The target is the ribosomal protein S18 acetylase RimI-like enzyme from Actinomycetes.

Target sequence: MELQYVLDGETEFMLLEPGERESDLEPLKVRLAACVEGRDLSYLVVALDGPAAVGYVEVSVLPYARARRTGHVVAGVRAGYGGRGLGEALMREAVREAQARGMRRLELTVMEHNRRALALYLKCGFQVEGLRRAALEVQGHRIDQYYMGLLLD

Starting nanobody, numbered sequentially rather than by an antibody scheme: QVQLVESGGGLVQAGGSLRLSCAASGRSLGLIVAGWFRQAPGKEREIVGAINLVQGITYYADSVRGRVTISRDYAQNTVYLQMNSLKPEDTAVYYCAARFRARGYLNVDEELFKYWGQGTQVTVSS

Predicted complex (target, then binder):
């Protein structure tokens, strides 16, 4: 398991109430919420089961004019909540928000062995744009990653 | 506002164990990352460990690796730090910290943690 470090500027947290676009995930009732931070163009879509986050999609956007229309996606779903359409609901909401913001592209990396995540991203319209050979090293094993992109126009 | 309250600190003999708790309240719904930090007298605050509350990915600092475990009680919105085989060097004020943003899968940069508890004292006697 690899640790990631992300450095961001000043942030202001705001929780939106997207309940009217609610996911009626049967048999699971969850509420989607969006989080927007101050000058940071990045946002988070989170799925809540009561008080707990059970899934998320975060779109990180660099503040430079040349990069502000491209988002980098990180997503996660809690064990036991997979296979129920939650990942798809989260991703589609994140894509819809990106479109509303005038973004032109989303991109991500996924380990080559992560077939569930890969299948989800393909289903959501991402396309493989390359194989990043030996992109990670985990416990002495070198892991390839797919680089994937989704164009929003 | 998110409010974090630590508990479970106290005095323990070297070689002993303690479990610290961090309860979240207020606008605490949907926290994605929680972490434990500590500050010994005259030293800078340092990471002990962190957890991505959604995926369960954990990080532990080398100084405590193998002796601590971070866990979460989903029903009670509480995060725990189990510390075993305690040493006098573990004496410090322990702080719970949290944030809503993932910032990758598990980024432990202290500056990314927006909400902090008041701290709980842990004292390990020889």
């Amino acid at each position: 398991m690899e640790l990631q470090y992300v450095l961001d500027g000043e942030t202001e947290f705001m929780l939106l109430e997207p309940g009217e676009r609610e996911s009626d995930l049967e048999p699971l009732k969850v509420r989607l919420a969006a989080c927007v931070e101050g000058r940071d163009l990045s946002y988070l879509v989170v799925a809540l089961d009561g008080p707990a986050a059970v899934g998320y999609v975060e779109v990180s956007v660099l503040p430079y004019a040349r990069a502000r229309r491209t988002g980098h996606v990180v997503a996660g779903v809690r064990a036991g909540y997979g296979g129920r359409g939650l990942g798809e609901a989260l991703m589609r909401e994140a894509v819809r928000e990106a479109q509303a913001r005038g973004m032109r592209r989303l991109e991500l990396t996924v380990m080559e062995h992560n077939r569930r995540a890969l299948a989800l991203y393909l289903k959501c319209g991402f396309q493989v744009e390359g194989l990043r050979r030996a992109a990670l090293e985990v416990q002495g094993h070198r892991i390839d990653q797919y680089y994937m992109g989704l164009l929003l126009d | 506002q998110v409010q974090l309250v630590e508990s479970g600190g106290g005095l323990v003999q070297a070689g002993g164990s303690l479990r610290l708790s961090c309860a979240a309240s207020g606008r605490s719904l949907g926290l994605i990352v929680a972490g434990w930090f500590r500050q010994a007298p005259g030293k800078e605050r340092e990471i002990v460990g962190a957890i991505n509350l959604v995926q369960g990915i954990t990080y532990y600092a080398d100084s405590v690796r193998g002796r601590v475990t971070i866990s979460r009680d989903y029903a009670q919105n509480t995060v725990y730090l189990q510390m075993n085989s305690l040493k006098p060097e573990d004496t410090a004020v322990y702080y719970c910290a949290a944030r809503f943003r993932a910032r990758g899968y598990l980024n432990v940069d202290e500056e990314l943690f927006k909400y902090w508890g008041q701290g709980t004292q842990v004292t390990v006697s020889s």

All structures and binding outcomes here are computed, not measured.

Q: The first variant is G30F+A102P+R103G. In CDR1, G30 makes a backbone hydrogen bond with target P51. In CDR3, A102 rests on target Y56, R103 forms salt bridges with target E37 and D40, and both backbones bond to target E58. Should this variant bind worse than the starting design?

A: No, it is predicted to bind far better, and it becomes the baseline, the best design so far. The binder shifts, and F30 lies across target Y5, A33, C35 and V46. P102 meets target L44, Y56 and E58, while G103 keeps the backbone bond. Covering these largely nonpolar strands plausibly outweighs the lost salt bridges, though the swaps share the credit.

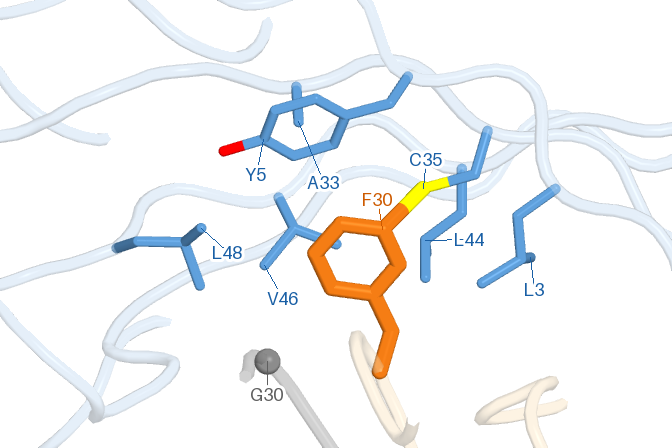
G30F near target Y5, A33, C35 and V46, with the old side chain gray, the new one orange and target residues blue. Here and below, any dashes link polar atoms that lie close in one sampled model; the discussion ignores those that don't recur across predictions.

Q: In CDR3, R101 pairs with target D40 and E58 and hydrogen-bonds to S60. P102 sits on target L44, Y56 and E58, and Y115 grazes target M1 and E37. Is tighter or looser binding predicted after R101V+P102L+Y115F?

A: Much looser, so the baseline stays. The model cannot place this variant reliably, leaving no new contacts to read. Losing arginine's polar bonds and proline's rigidity together may unsettle the loop.

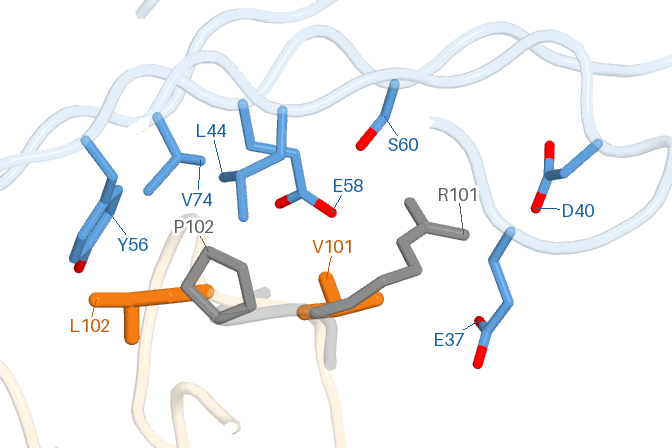
R101V+P102L laid onto the earlier pose, near target D40, Y56 and E58.

Q: CDR3's F100 touches target L3, C35, E37 and L44, and R101 has its salt bridges to target D40 and E58. Does F100V+R101F affect predicted binding?

A: It doesn't appear to, and neither swap is kept. V100 only brushes target L44, while F101 spreads over target C35, V36, E37, Y43, L44 and E58. The new ring covers some of the old ring's ground, so gains and losses may cancel.

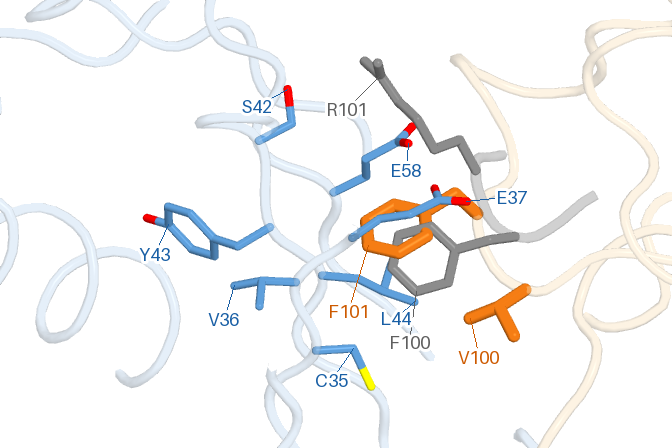
F100V+R101F near target C35, E37, Y43 and L44.

Q: CDR1's I32 lies against target L44 and Y56. In CDR3, R101 pairs with target D40 and E58, and G104 just reaches target V74. How does I32F+R101Y+G104S alter the modelled interaction?

A: It is greatly diminished, and the baseline holds. No dependable pose emerges. Every swap adds bulk or a ring, so crowding is possible, but there are no contacts to confirm it.

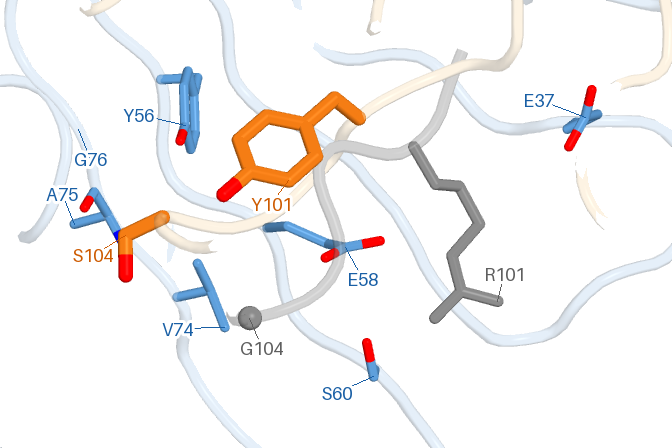
R101Y+G104S laid onto the earlier pose, near target E37, E58 and V74.

Q: The binder's V54, in CDR2, nestles among target A53, V54, Y56, V77 and R78. CDR3's Y105 touches target M111 and L136 and hydrogen-bonds to Q145. Is V54I+Y105H expected to be a poorer binder than the baseline?

A: Yes, a poorer one, and it is dropped. I54 keeps valine's partners, but H105 retains only target L136. The shorter ring's lost reach is the likelier cause, although the swaps are not tested separately.

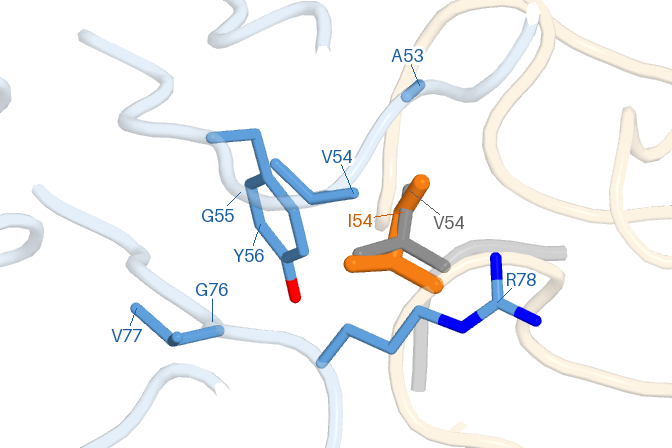
V54I near target A53, Y56, V77 and R78.

Q: F30 covers target Y5, A33, C35 and V46. CDR2's L53 skims target R78, and Y115 skims target M1 and E37. What is the predicted consequence of F30D+L53A+Y115F for target engagement?

A: Probably much weaker engagement, so nothing carries forward. D30 only grazes target L3, A53 of the binder stays marginal, and F115 has no lasting contact. A short, charged aspartate is a poor substitute for a ring on a greasy patch, which makes F30D the main suspect.

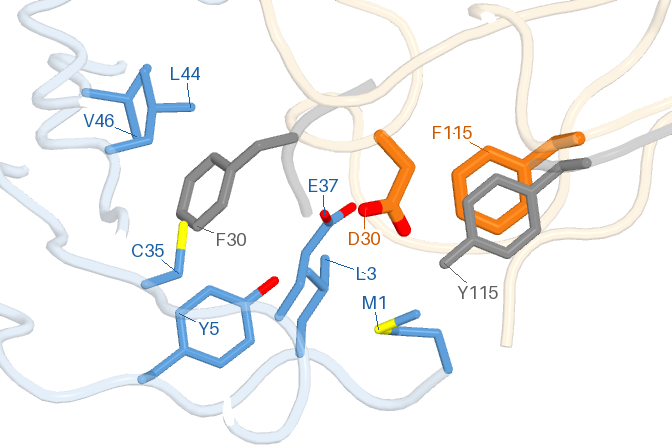
F30D+Y115F near target M1, L3, Y5, C35 and V46.

Q: R101 bonds to target D40, E58 and S60, while G104 has slight contact with target V74. Should R101F+G104L bind worse than the baseline?

A: No, it is predicted to bind better and becomes the baseline. F101 lies along target E37, S42, Y43, L44 and E58, and L104 settles onto target V74. Even glutamates offer a ring some nonpolar surface along their stems. R101F made no net difference alongside F100V, so leucine may supply the gain, or keeping F100 may matter.

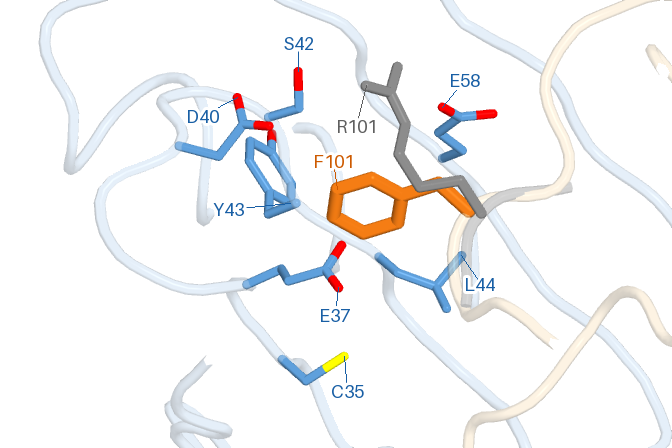
R101F near target E37, S42, Y43, L44 and E58.

Q: L53 makes glancing contact with target R78, and G103 holds target E58 through its backbone. Is tighter or looser binding predicted after L53F+G103S?

A: Far looser, and the variant is set aside. F53 still only skims target R78 and S103 keeps the backbone bond, yet the binder shifts and F30 leaves target A33. The local contacts explain little. Glycine may allow a loop shape that serine resists.

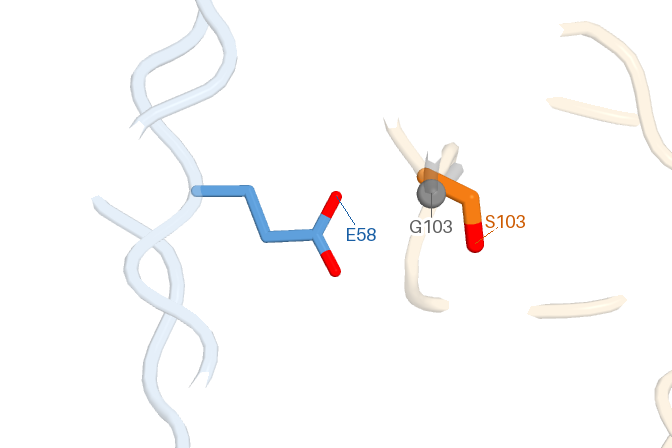
G103S beside target E58.

Q: CDR1's L29 leans on target L48, and F100 now touches target L3 and E37. Does L29E+F100V affect predicted binding?

A: It seems to: binding improves, and both swaps join the baseline. E29 still rests on target L48, and V100 reaches target L44 as well as L3 and E37. F30 adds target L3 and A34, and the binder's K114 meets target M1. A smaller residue at 100 may let its neighbours seat more closely, but E29's share is unknown.

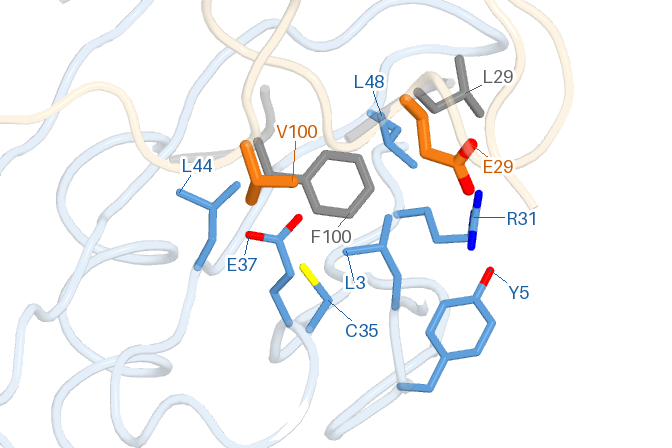
L29E+F100V near target L3, E37, L44 and L48.

Q: In CDR2, L53 brushes target R78, while Q55 hydrogen-bonds to target Y56 and lies against G76. How does L53V+Q55M alter the modelled interaction?

A: It leaves it essentially unaltered, so the baseline stands. V53 makes no consistent contact, and M55 lies over target Y56, G76 and V77. Methionine's nonpolar contact may make up for the missing hydrogen bond.

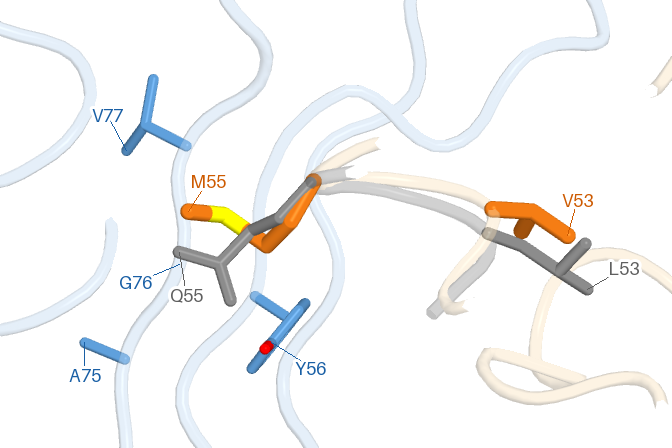
L53V+Q55M near target Y56, G76 and V77.

Q: Q55 engages target Y56 and G76, and P102 rests on target Y56 and E58. Is Q55G+P102A expected to be a poorer binder than the baseline?

A: Yes, far poorer, and it is not kept. G55 loses steady contact, while A102 touches target Y56 and bonds to E58 through its backbone. The binder shifts, moving F30 from target L3 and Y5 to F13 and R31. Both swaps add flexibility around target Y56, which may loosen the whole fit.

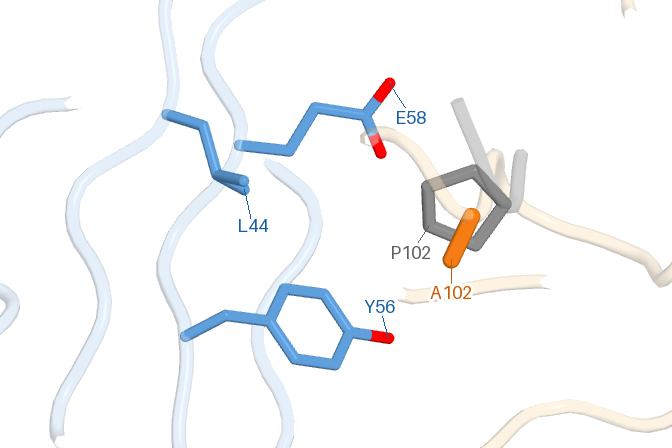
P102A near target L44, Y56 and E58.

Q: F101 spans target E37, S42, Y43, L44 and E58, and P102 touches target Y56 and E58. Y105 meets target L136 and Q145. What is the predicted consequence of F101Y+P102A+Y105P for engagement?

A: Probably much weaker engagement, leaving the baseline in place. Y101 keeps only target E58, A102 keeps Y56, and P105 has no stable partner. F30 again loses target L3 and Y5. Reshaping CDR3 seems to disturb CDR1 too, though no single swap can be blamed.

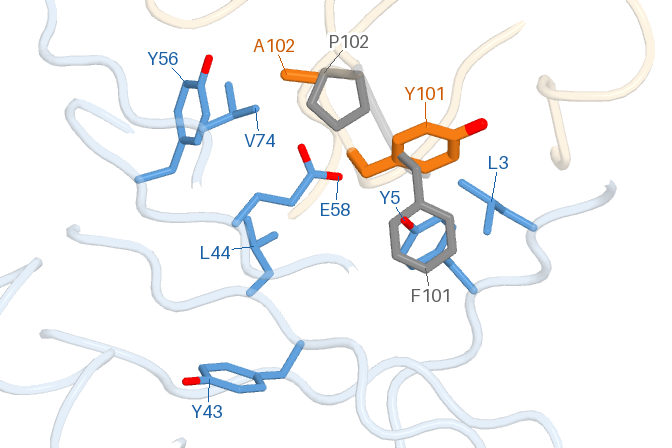
F101Y+P102A near target Y43, L44, Y56 and E58.

Q: E29 rests on target L48, I32 on target L44 and Y56, and G103 bonds to target E58. Should E29D+I32F+G103K bind worse than the baseline?

A: Yes, it is predicted to be much worse and is discarded. D29 forms a salt bridge with target R31, F32 touches target V46, A53 and Y56, and K103 bonds to target S60. However, the binder moves and F30 loses target A34 and C35. The new polar bonds apparently cannot repay the altered fit.

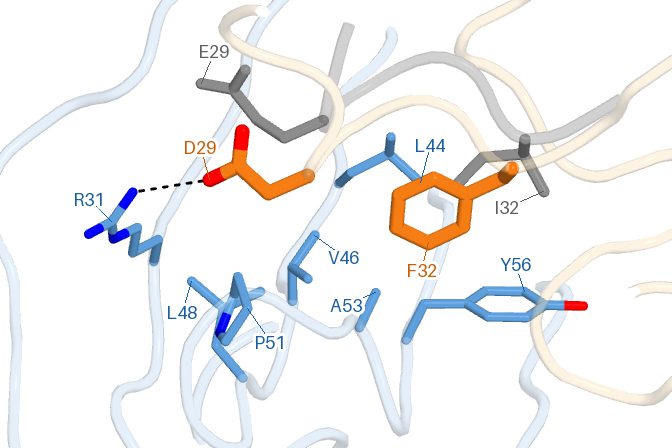
E29D+I32F near target R31, V46, A53 and Y56.

Q: I32 sits against target L44 and Y56, while Y115 now touches target M1 and hydrogen-bonds to E37. Is tighter or looser binding predicted after I32W+Y115H?

A: Much looser, so the baseline is unchanged. The model finds no trustworthy placement. Every variant with an aromatic at 32 has fared badly, suggesting limited room, although each carries other swaps.

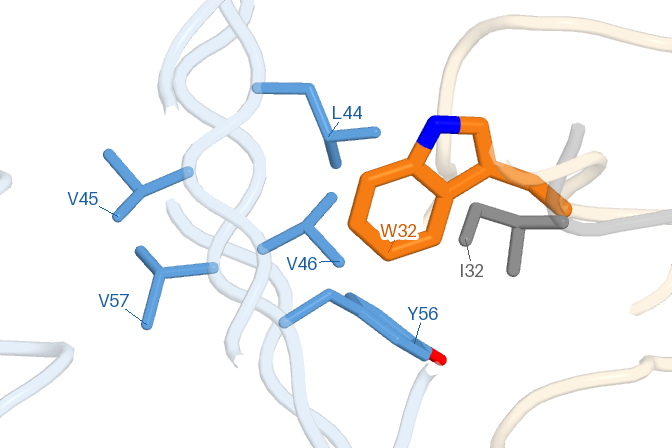
I32W laid onto the earlier pose, near target L44, V46 and Y56.

Q: G103 makes its backbone bond to target E58, and Y115 engages target M1 and E37. Does G103A+Y115F affect predicted binding?

A: It seems to: binding weakens sharply, and both swaps are dropped. A103 keeps the bond and presses on target Y56 and E58, while F115 only grazes target M1 and L3. F30 loses target A34 and C35 but gains R31 and L44. The added methyl may nudge the loop, or the missing hydroxyl bond to target E37 may be costly.

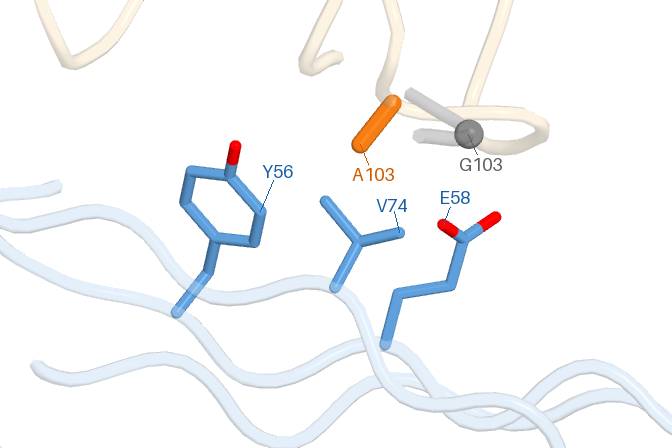
G103A near target Y56, E58 and V74, with the old binder laid onto the new pose.

Q: P102 lies on target Y56 and E58, G103 bonds to E58, and L104 covers target V74. How does P102R+G103H+L104A alter the modelled interaction?

A: It is greatly diminished, and the variant is rejected. R102 hydrogen-bonds to target Y56, both R102 and H103 make backbone bonds to E58, and A104 scarcely reaches V74. The binder shifts, and F30 leaves target L3 and Y5. The compact proline-glycine pair probably positions the loop better than these larger residues can.

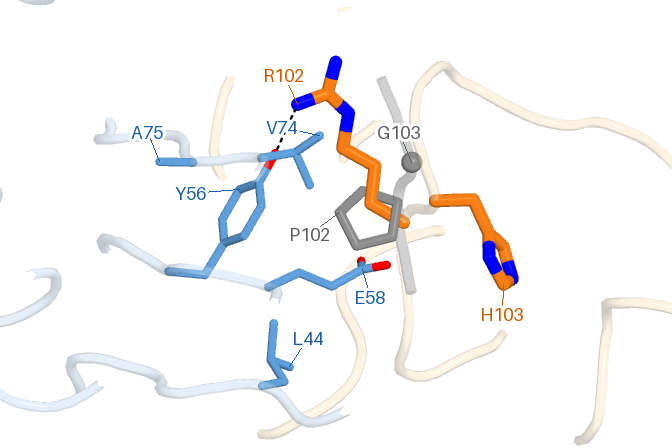
P102R+G103H near target L44, Y56, E58 and V74.

The best design overall carries L29E+G30F+F100V+R101F+A102P+R103G+G104L. It is predicted to bind far better than the start, with a confidently modelled interface.

Final sequence: QVQLVESGGGLVQAGGSLRLSCAASGRSEFLIVAGWFRQAPGKEREIVGAINLVQGITYYADSVRGRVTISRDYAQNTVYLQMNSLKPEDTAVYYCAARVFPGLYLNVDEELFKYWGQGTQVTVSS

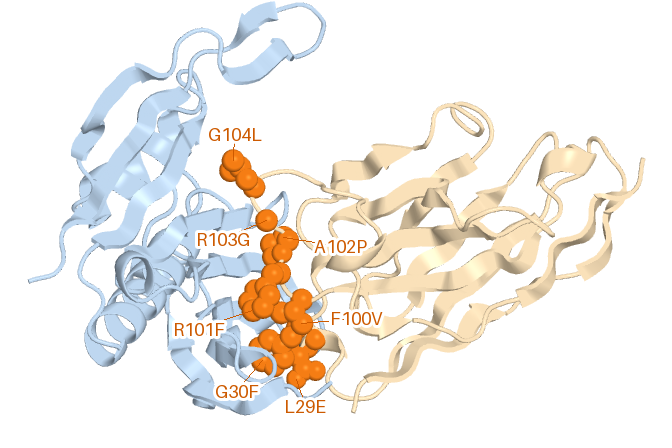
The final complex, with the target pale blue, the binder pale orange and side chains that differ from the start as orange spheres.

The predictions favor broad, mostly nonpolar coverage of this target's strands, though the swaps were only ever tested in groups. They favor phenylalanine at binder position 30, over target L3, Y5, A33 to C35 and V46, and a modest aliphatic residue at 32, against target L44 and Y56. In CDR3, they favor valine at 100 beside phenylalanine at 101, then proline and glycine at target Y56 and E58, and leucine at 104 on target V74. Tyrosines at 105 and 115 supply hydrogen bonds to target Q145 and E37.

In CDR2, valine at 54 fills the patch between target A53 and R78, and 55 appears to accept either glutamine or methionine. Position 53 makes little contact, and 29 can carry a glutamate.

The predictions argue against aspartate at 30, aromatics at 32, glycine at 55, tyrosine at 101, and replacing P102, G103, Y105 or Y115. They give little reason to add a salt bridge or hydrogen bond if it comes with a poorer seat for F30.